The target was an Xre type transcriptional regulator from the Rhizobium/Agrobacterium group.

Target sequence: MSRVKDDPSGNAVDVSTLKALSFQERLAIGLRRLKAERGLSNKDLAEQLGVSEAYMSQVTRAMRDVKLSTLDKMQREWNVIIEDLLRVTEDDLSRIEALKAHRGKKKAPETTS

Starting nanobody (VHH), numbered sequentially along the chain: QVQLQESGGGLVQPGGSLRLSCAASGRTDDTVASSWFRQAPGKEREFVAVALVFGGLTFYADSVQGRFTVSRDDAKNTVYLQMNSLKPEDTAVYYCAIRTKESSGGYYDYWGQGTQVTVSS

The predicted pose of the binder on its target:
Amino acid sequence: MSRVKDDPSGNAVDVSTLKALSFQERLAIGLRRLKAERGLSNKDLAEQLGVSEAYMSQVTRAMRDVKLSTLDKMQREWNVIIEDLLRVTEDDLSRIEALKAHRGKKKAPETTS
Amino acid sequence: QVQLQESGGGLVQPGGSLRLSCAASGRTDDTVASSWFRQAPGKEREFVAVALVFGGLTFYADSVQGRFTVSRDDAKNTVYLQMNSLKPEDTAVYYCAIRTKESSGGYYDYWGQGTQVTVSS
């Protein structure tokens, strides 16, 4: 029996589109997914990283240029693989919306502090 | 090549609203993001808002979050900036810009000529 591999490129934005996204934007998208999957707020993520909610809000809005060492800390403290966090697919956005609907949690972009 | 034309600027009182438009012509099928920047006299150009083609996602500078809304009308190849609750600090020349599939992140290939917004009593 063959294994059905999750295909991160099956519904992915094309390579040219992906390369045109900034890493801050890619990180912000990944954090929306992480928050939806785990039912976490910016406050929860900030506490886990030892940063302010204001800092976390700026990161989730693609307004902060984080250091590479901060990515290491994210990987360790949030128990994520940073490559998965930075992956962007159309399917991931659809999954995020579906997960929010199931959990009853709703975050508008301007209220993600 | 892409050409961008801004419109909708003008003089408005504090607390007022304006809607800016940026019409794109030429080869627009490679657009990945449409953005607004602004430049006040004597200051550096600063980011205001971006609308990504991907997922319809938008991001805003802290100074305009909750007051400005960027949107796109793909049929007209036009991006809009709805500016509400305007403050004197929003006075600037507003530029639209686009990123294309030939860009690297953070770089904008094409820029408009700008439209003046003045918020004053």

All structures and outcomes here were predicted by computation, and none was tested by experiment.

The first mutant carried Gly55Val/Thr58Pro, which presumably made it a far poorer binder than its parent, the best design so far. In the parent's CDR2, Gly55 only grazed the target's Glu90 and Leu93, and Thr58 grazed its Arg32. The mutant could not be placed reliably on the target. Both edits restrict the backbone, so a distorted loop was a plausible cause, although neither could be blamed individually. The parent was kept.

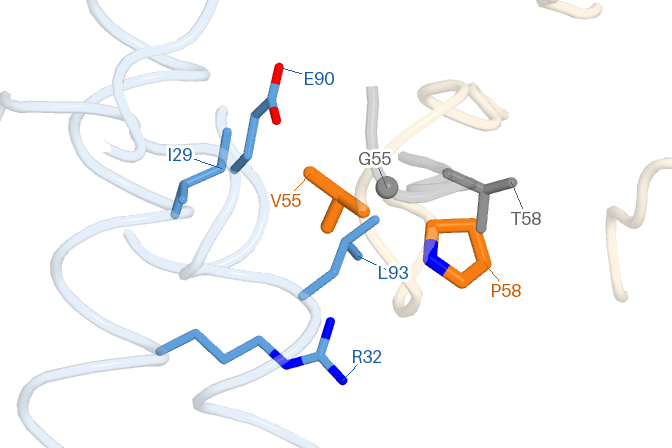
Gly55Val/Thr58Pro near target Ile29, Arg32, Glu90 and Leu93, with old side chains in gray, new ones in orange and target residues in blue. Throughout, dashed lines are the polar contacts of just the one model drawn; some don't hold up in repeat predictions, and the text doesn't count them.

Compared with the parent, the binder carrying Ser34Met/Leu57Ile showed a predicted gain in affinity. Position 34, in CDR1, had no lasting contact with the target as either residue. In CDR2, Leu57 had rested against the target's Ile29 and Leu93, whereas Ile57 kept only Ile29. Nearby, the binder's Phe54 left target Glu90 and gained Leu21, a more natural partner for a nonpolar ring. That shift may have helped, but the credit could not be divided between the edits. Both were carried forward in the new parent.

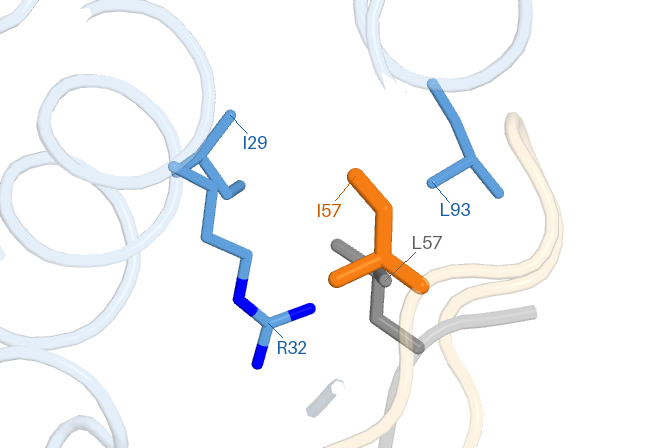
Leu57Ile with target Ile29, Arg32 and Leu93.

One would expect the Lys101Thr/Gly106Ala mutant to bind far more weakly than the parent. In CDR3, Lys101 had formed a salt bridge with the target's Asp14 and leaned on Ser16, while the backbone of Gly106 was hydrogen-bonded to that of target Ala20. No dependable complex emerged for the mutant. Threonine lacks the charge and reach of lysine, and alanine narrows the backbone's options, so either edit could have done the damage. Both were dropped.

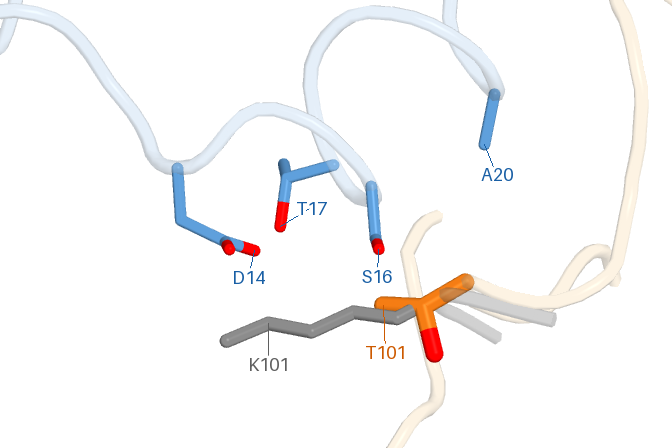
Lys101Thr with target Asp14, Ser16, Thr17 and Ala20.

In terms of predicted binding, Asp29Ser/Val53Pro made the binder superior to the parent. Position 29, in CDR1, had no steady target contact before or after. Val53 in CDR2 had none either, and Pro53 merely brushed the target's Thr17 and Leu93, while the binder's Phe54 lost its contacts with target Thr17 and Leu21. These contacts did not explain the gain. Proline may have fixed the loop in a useful shape, but it was not tested apart from the serine. This mutant became the parent.

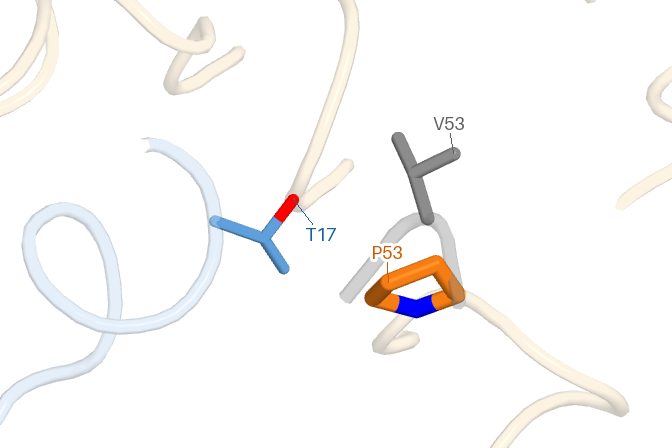
Val53Pro beside target Thr17.

Relative to this parent, the binder with Ser104Asp showed a loss of computed affinity. Ser104 in CDR3 had made only glancing contact with the target's Lys19, and Asp104 formed a salt bridge with that lysine. A new charge pair was therefore no guarantee of improvement. An exposed salt bridge often fails to repay the cost of stripping water from its partners, which may have been the case here. Serine was retained.

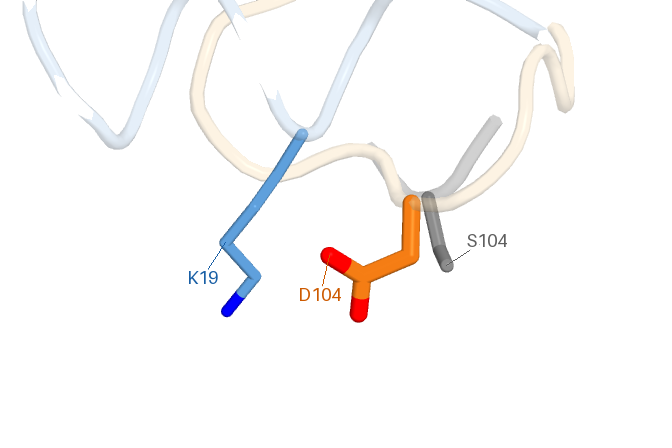
Ser104Asp beside target Lys19.

The Val32Met/Gly105Tyr mutant was expected to bind much less tightly than the parent. Val32 in CDR1 had sat against Thr17 and Ala20 on a target helix, and Gly105 in CDR3 had shared a backbone hydrogen bond with Lys19 on the same helix. The mutant's position on the target was uncertain. Both edits added bulk where the chains came close, so crowding at either site was plausible. Neither was kept.

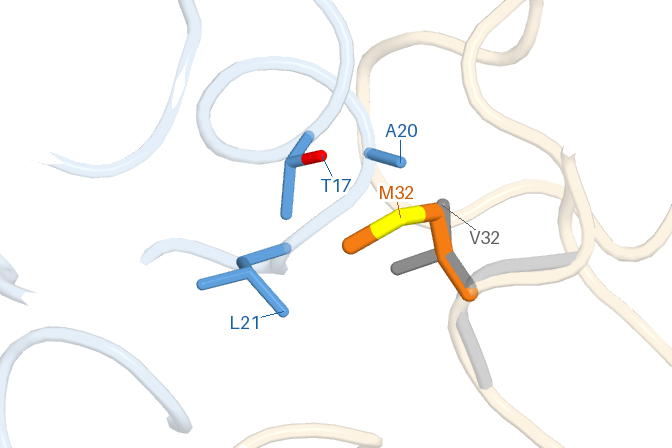
Val32Met with target Thr17, Ala20 and Leu21, the mutant laid onto the parent's pose.

Gly55Arg/Gly105Val presumably left the binder far inferior to the parent. Gly55 in CDR2 had no persistent target contact in this parent, whereas Gly105 supplied the backbone bond to target Lys19. Again there was no trustworthy model of the complex. Each of these glycines had now been replaced in two heavily penalized mutants, but always alongside another edit, so their separate roles remained open. The parent stood.

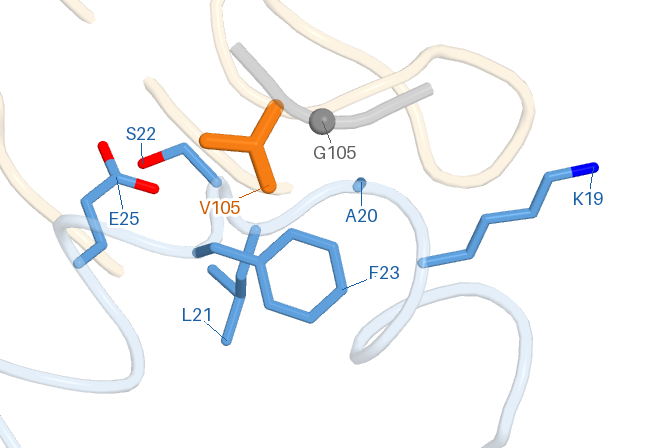
Gly105Val with target Lys19, Ala20, Leu21, Ser22, Phe23 and Glu25, the mutant laid onto the parent's pose.

With Lys101Asn alone, the binder showed a large predicted loss of affinity relative to the parent. The mutant could not be docked with any certainty, and this time a single CDR3 position was responsible. Asparagine is polar, but it is short and neutral, so it could not reproduce the lysine's salt bridge to target Asp14 and was less able to reach Ser16. The inference was that this site needed a long, positively charged side chain. Lys101 stayed.

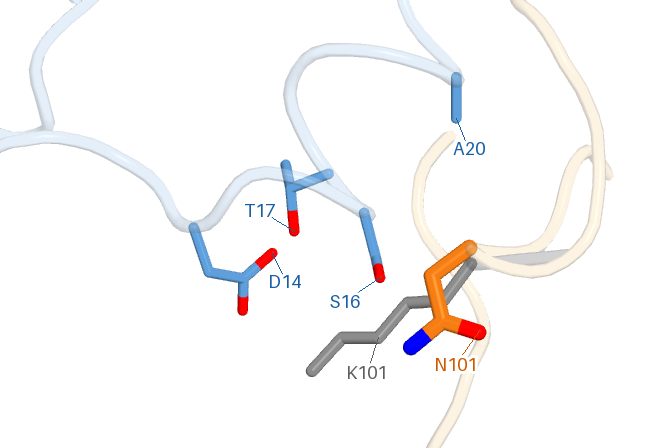
Lys101Asn with target Asp14, Ser16, Thr17 and Ala20, the mutant laid onto the parent's pose.

One would expect Gly105Asp to weaken binding greatly compared with the parent. The backbone hydrogen bond from this CDR3 position to target Lys19 disappeared, and the aspartate lay against the target's Ser22 instead. Such bonds require the two main chains to approach closely at a suitable angle, and an added side chain could have spoiled that geometry. The edit was discarded.

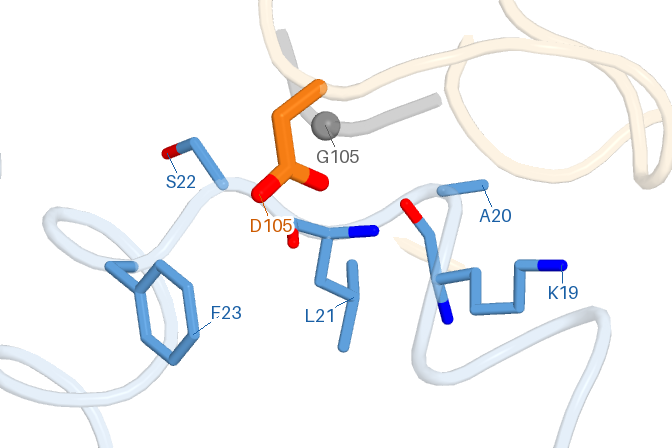
Gly105Asp with target Lys19, Ala20, Leu21, Ser22 and Phe23.

For target binding, Ser103Glu was predicted to make the binder much worse than the parent. Ser103 in CDR3 had been only at the fringe of the target's Lys19 and Ala20, yet the glutamate mutant had no well-defined binding mode. So light a contact did not account for so large an effect. Perhaps the small serine suited the shape of the loop or the limited space beside the target helix. It was left in place.

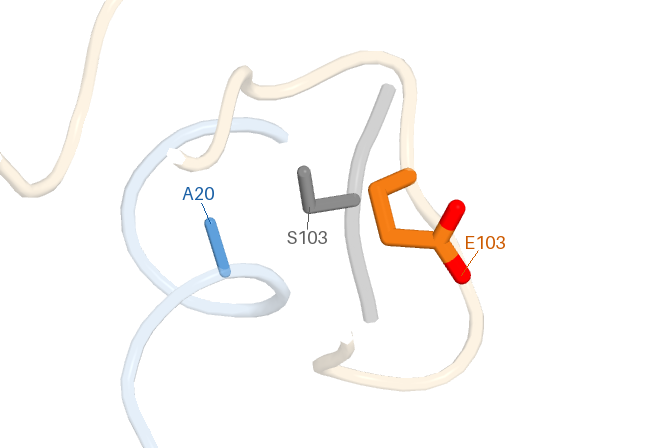
Ser103Glu beside target Ala20, the mutant laid onto the parent's pose.

Against the parent, the binder carrying Gly105Asn showed a steep drop in modelled affinity. Asn105 kept the backbone hydrogen bond to target Lys19 and carried no charge, so neither a broken bond nor an added charge could be the general explanation at this position. Every mutant with tyrosine, valine, aspartate or asparagine here had fared far worse, the last two as single edits. CDR3 probably needed glycine itself, for its small size or its backbone freedom. Gly105 remained.

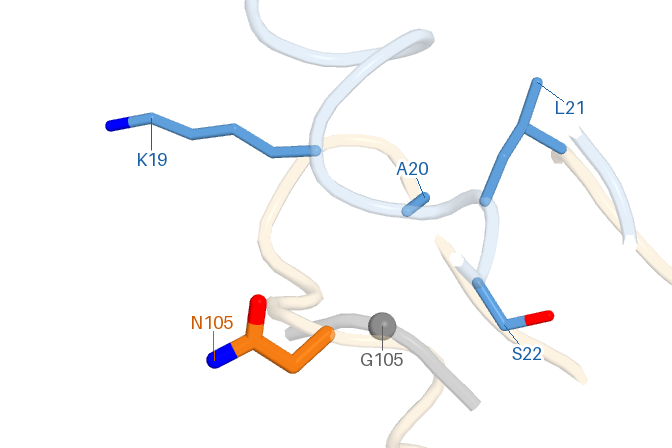
Gly105Asn with target Lys19, Ala20, Leu21 and Ser22.

The Gly56Ile mutant was expected to bind more tightly than the parent. Gly56 in CDR2 had made no steady contact, whereas Ile56 settled against the target's Ser94 and Arg95, where a helix gives way to a loop. Although these residues are polar, they have carbon atoms that a nonpolar side chain can cover, especially along the stem of the arginine. The isoleucine probably helped by burying surface that the glycine had left unused. As a lone edit it earned the credit, and this mutant became the parent.

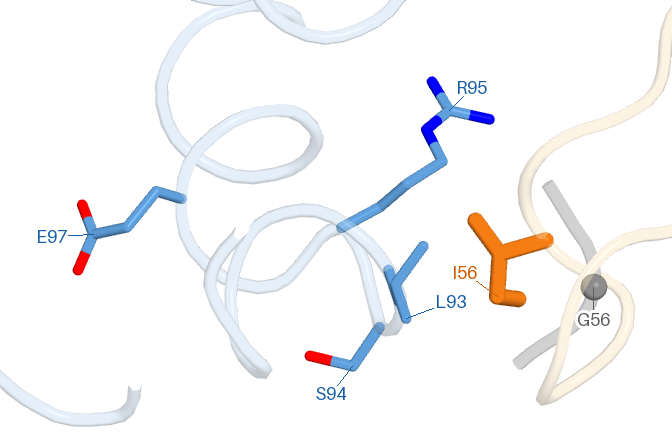
Gly56Ile with target Leu93, Ser94, Arg95 and Glu97.

Ile56Glu/Phe59Tyr presumably made a far weaker binder than the new parent. Both positions lay in CDR2, where Ile56 had covered target Ser94 and Arg95, and Phe59 had nestled among target Glu25, Ala28, Arg61 and Ala62. No reliable arrangement was found for the mutant. Glutamate might have paired with Arg95, but it gave up a nonpolar side chain, while tyrosine added a hydroxyl to a closely surrounded ring. Either could have been costly, and neither was adopted.

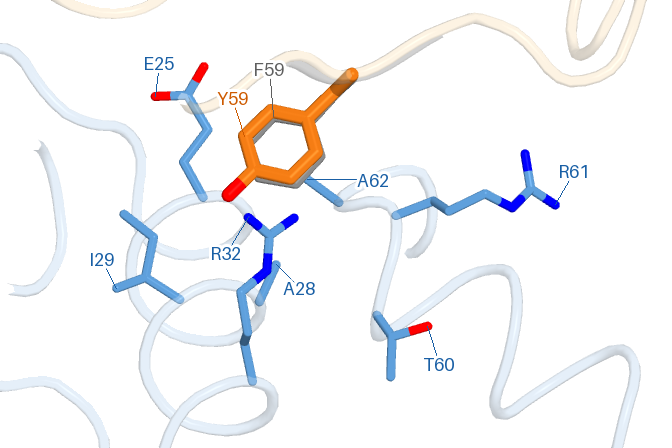
Phe59Tyr with target Glu25, Ala28, Ile29, Arg32, Thr60, Arg61 and Ala62, the mutant laid onto the parent's pose.

In comparison with the parent, the binder carrying Arg99Phe/Thr100Ala showed a severe predicted loss of affinity. In CDR3, Arg99 had made a salt bridge with target Glu25 and a hydrogen bond to the backbone of target Ala20, which Thr100 only skimmed. The mutant's placement was unresolved. Phenylalanine can make neither of the arginine's bonds, so it was the likelier cause, though it was not tested alone. The parent was unchanged.

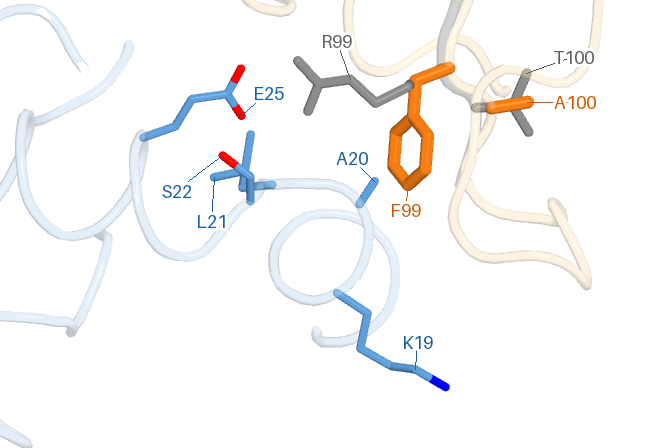
Arg99Phe/Thr100Ala with target Lys19, Ala20, Leu21, Ser22 and Glu25, the mutant laid onto the parent's pose.

One would expect the Ile57Val/Lys101Asp mutant to hold the target far more weakly than the parent did. Ile57 in CDR2 lay against target Ile29 and Leu93 in this parent, and Lys101 in CDR3 still paired with Asp14 and touched Ser16. The mutant gave no credible complex. Aspartate would put a negative charge near target Asp14, and removing the lysine had already been very costly on its own. Little could therefore be learned about the shorter valine. Both edits were set aside.

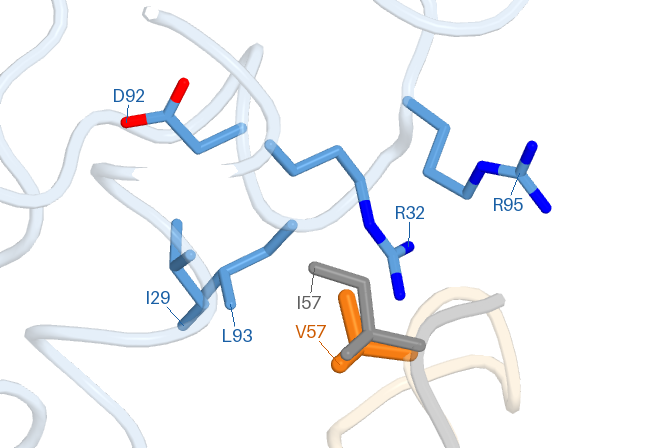
Ile57Val with target Ile29, Arg32, Asp92, Leu93 and Arg95, the mutant laid onto the parent's pose.

In predicted binding, Phe54Ile left the binder far behind the parent. Phe54 in CDR2 had by now come to rest on the target's Leu93 and Ser94, whereas Ile54 only brushed Glu90. The backbone of the binder's Thr58 gained a hydrogen bond to target Arg32, which evidently did not compensate. Being nonpolar was apparently not enough at position 54, where a broad, flat ring could cover surface that a shorter, branched side chain missed. Phenylalanine was kept.

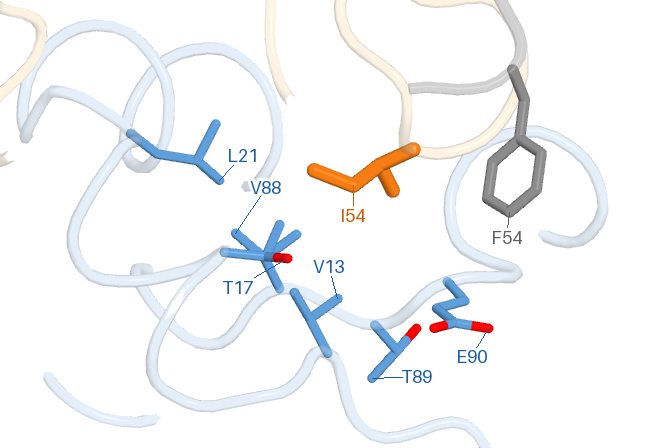
Phe54Ile with target Val13, Thr17, Leu21, Val88, Thr89 and Glu90, the parent laid onto the mutant's pose.

The binder with Val50Tyr/Pro53Asp showed a large fall in computed affinity from that of the parent. In CDR2, Val50 had lightly touched target Glu25, and Pro53 now sat against target Leu93. The mutant could not be positioned convincingly. Tyrosine may have crowded the area around Glu25, while aspartate would have removed the proline's rigidity and set a charge beside a leucine. The two effects could not be separated, and neither edit was retained.

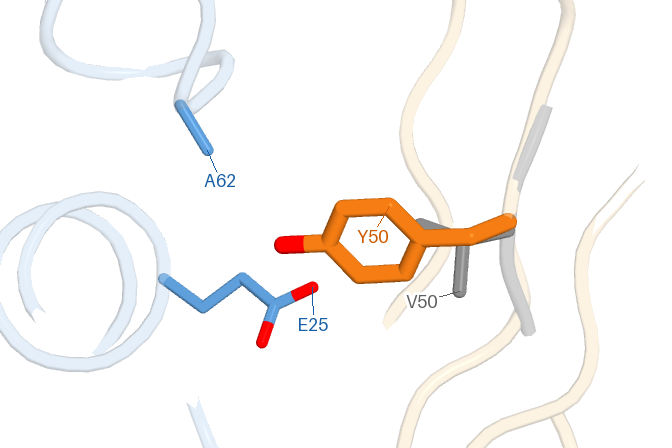
Val50Tyr with target Glu25 and Ala62, the mutant laid onto the parent's pose.

The Pro53Ser/Ser103His mutant was expected to bind much more weakly than the parent. Ser53 lost the proline's contact with target Leu93, and its CDR2 neighbors Phe54 and Ile56 both came away from target Ser94, although the backbone of the binder's Thr58 gained a hydrogen bond to target Arg32. In CDR3, His103 grazed target Lys19 and Ala20 just as serine had. The pattern suggested that proline had been holding CDR2 in place, but histidine could have shared the blame, since enlarging Ser103 had been penalized before. The parent was retained.

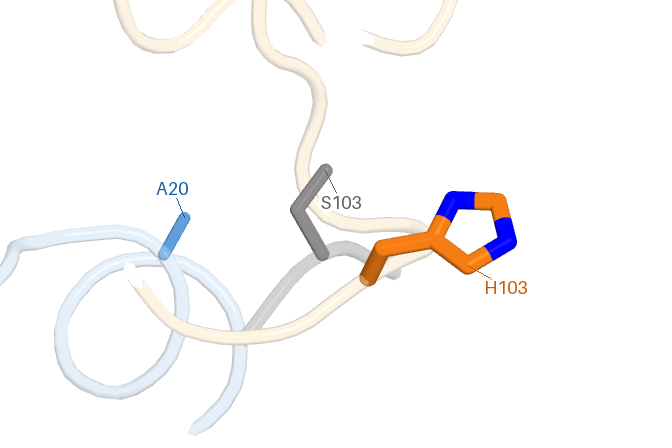
Ser103His beside target Ala20.

Ile56Gly/Ile57Leu, which restored the starting residues at both CDR2 positions, presumably made the binder far inferior to the parent. Gly56 gave up the contacts with target Ser94 and Arg95 and made a backbone hydrogen bond to the target's Lys100. Leu57 kept target Ile29 but exchanged Leu93 for Arg32 and Ile96. The binder's Pro53 also lost target Leu93, and Phe54 lost Ser94, so the loop appeared to have slipped as a whole. This agreed with the earlier predicted benefit of Ile56, without showing how much Ile57 contributed. Both isoleucines stayed.

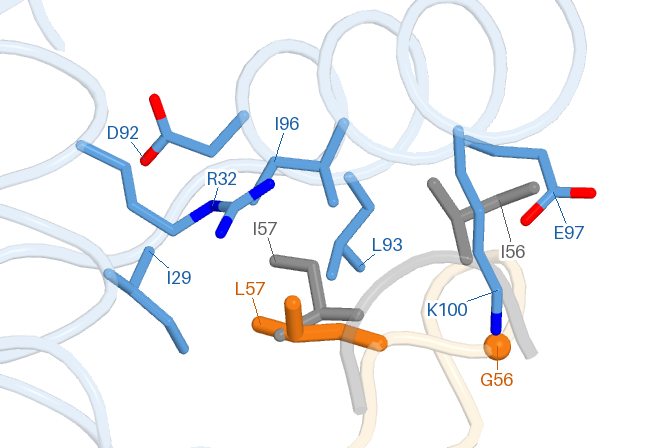
Ile56Gly/Ile57Leu with target Ile29, Arg32, Asp92, Leu93, Ile96, Glu97 and Lys100.

The best design overall carried Asp29Ser/Ser34Met/Val53Pro/Gly56Ile/Leu57Ile. It was predicted to bind far better than the starting nanobody, and its interface was modelled with confidence.

Final sequence: QVQLQESGGGLVQPGGSLRLSCAASGRTSDTVAMSWFRQAPGKEREFVAVALPFGIITFYADSVQGRFTVSRDDAKNTVYLQMNSLKPEDTAVYYCAIRTKESSGGYYDYWGQGTQVTVSS

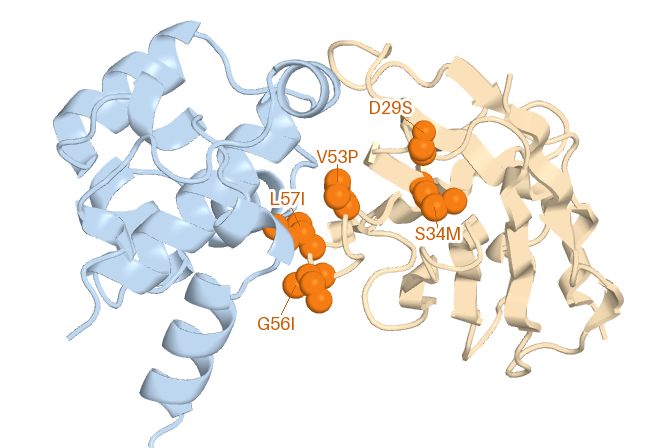
The whole final complex, with the target in pale blue, the binder in pale orange and the side chains that differ from the start as orange spheres.

For this target, the predictions favored a largely nonpolar CDR2. The binder's Leu52, Pro53, Phe54 and Ile57 gathered around target Leu93, with Leu52 also reaching Leu21 and Ile57 reaching Ile29. The aromatic ring at 54 and the isoleucine at 56, which covered target Ser94 and Arg95, each had support from a single edit. Proline at 53, isoleucine at 57 and the CDR1 residues Ser29 and Met34 were supported only in combinations. Phe59 occupied the site among target Glu25, Ala28, Arg61 and Ala62, and Val32 lay against target Thr17 and Ala20. In the framework, Phe47 met target Met63, and Asp62 bonded to target Gln58 and Arg61, though neither was varied.

In CDR3, the predictions favored long, positive side chains facing the target's acidic residues, with Lys101 opposite Asp14 and, on less direct evidence, Arg99 opposite Glu25. They also favored small residues along target Lys19 and Ala20, namely serine at 103 and 104 and, most clearly, glycine at 105. They disfavored removing the positive charge at 101, adding a side chain at 105, trading the ring at 54 for isoleucine, and placing acidic residues at 103 to 105, even when a salt bridge to target Lys19 resulted.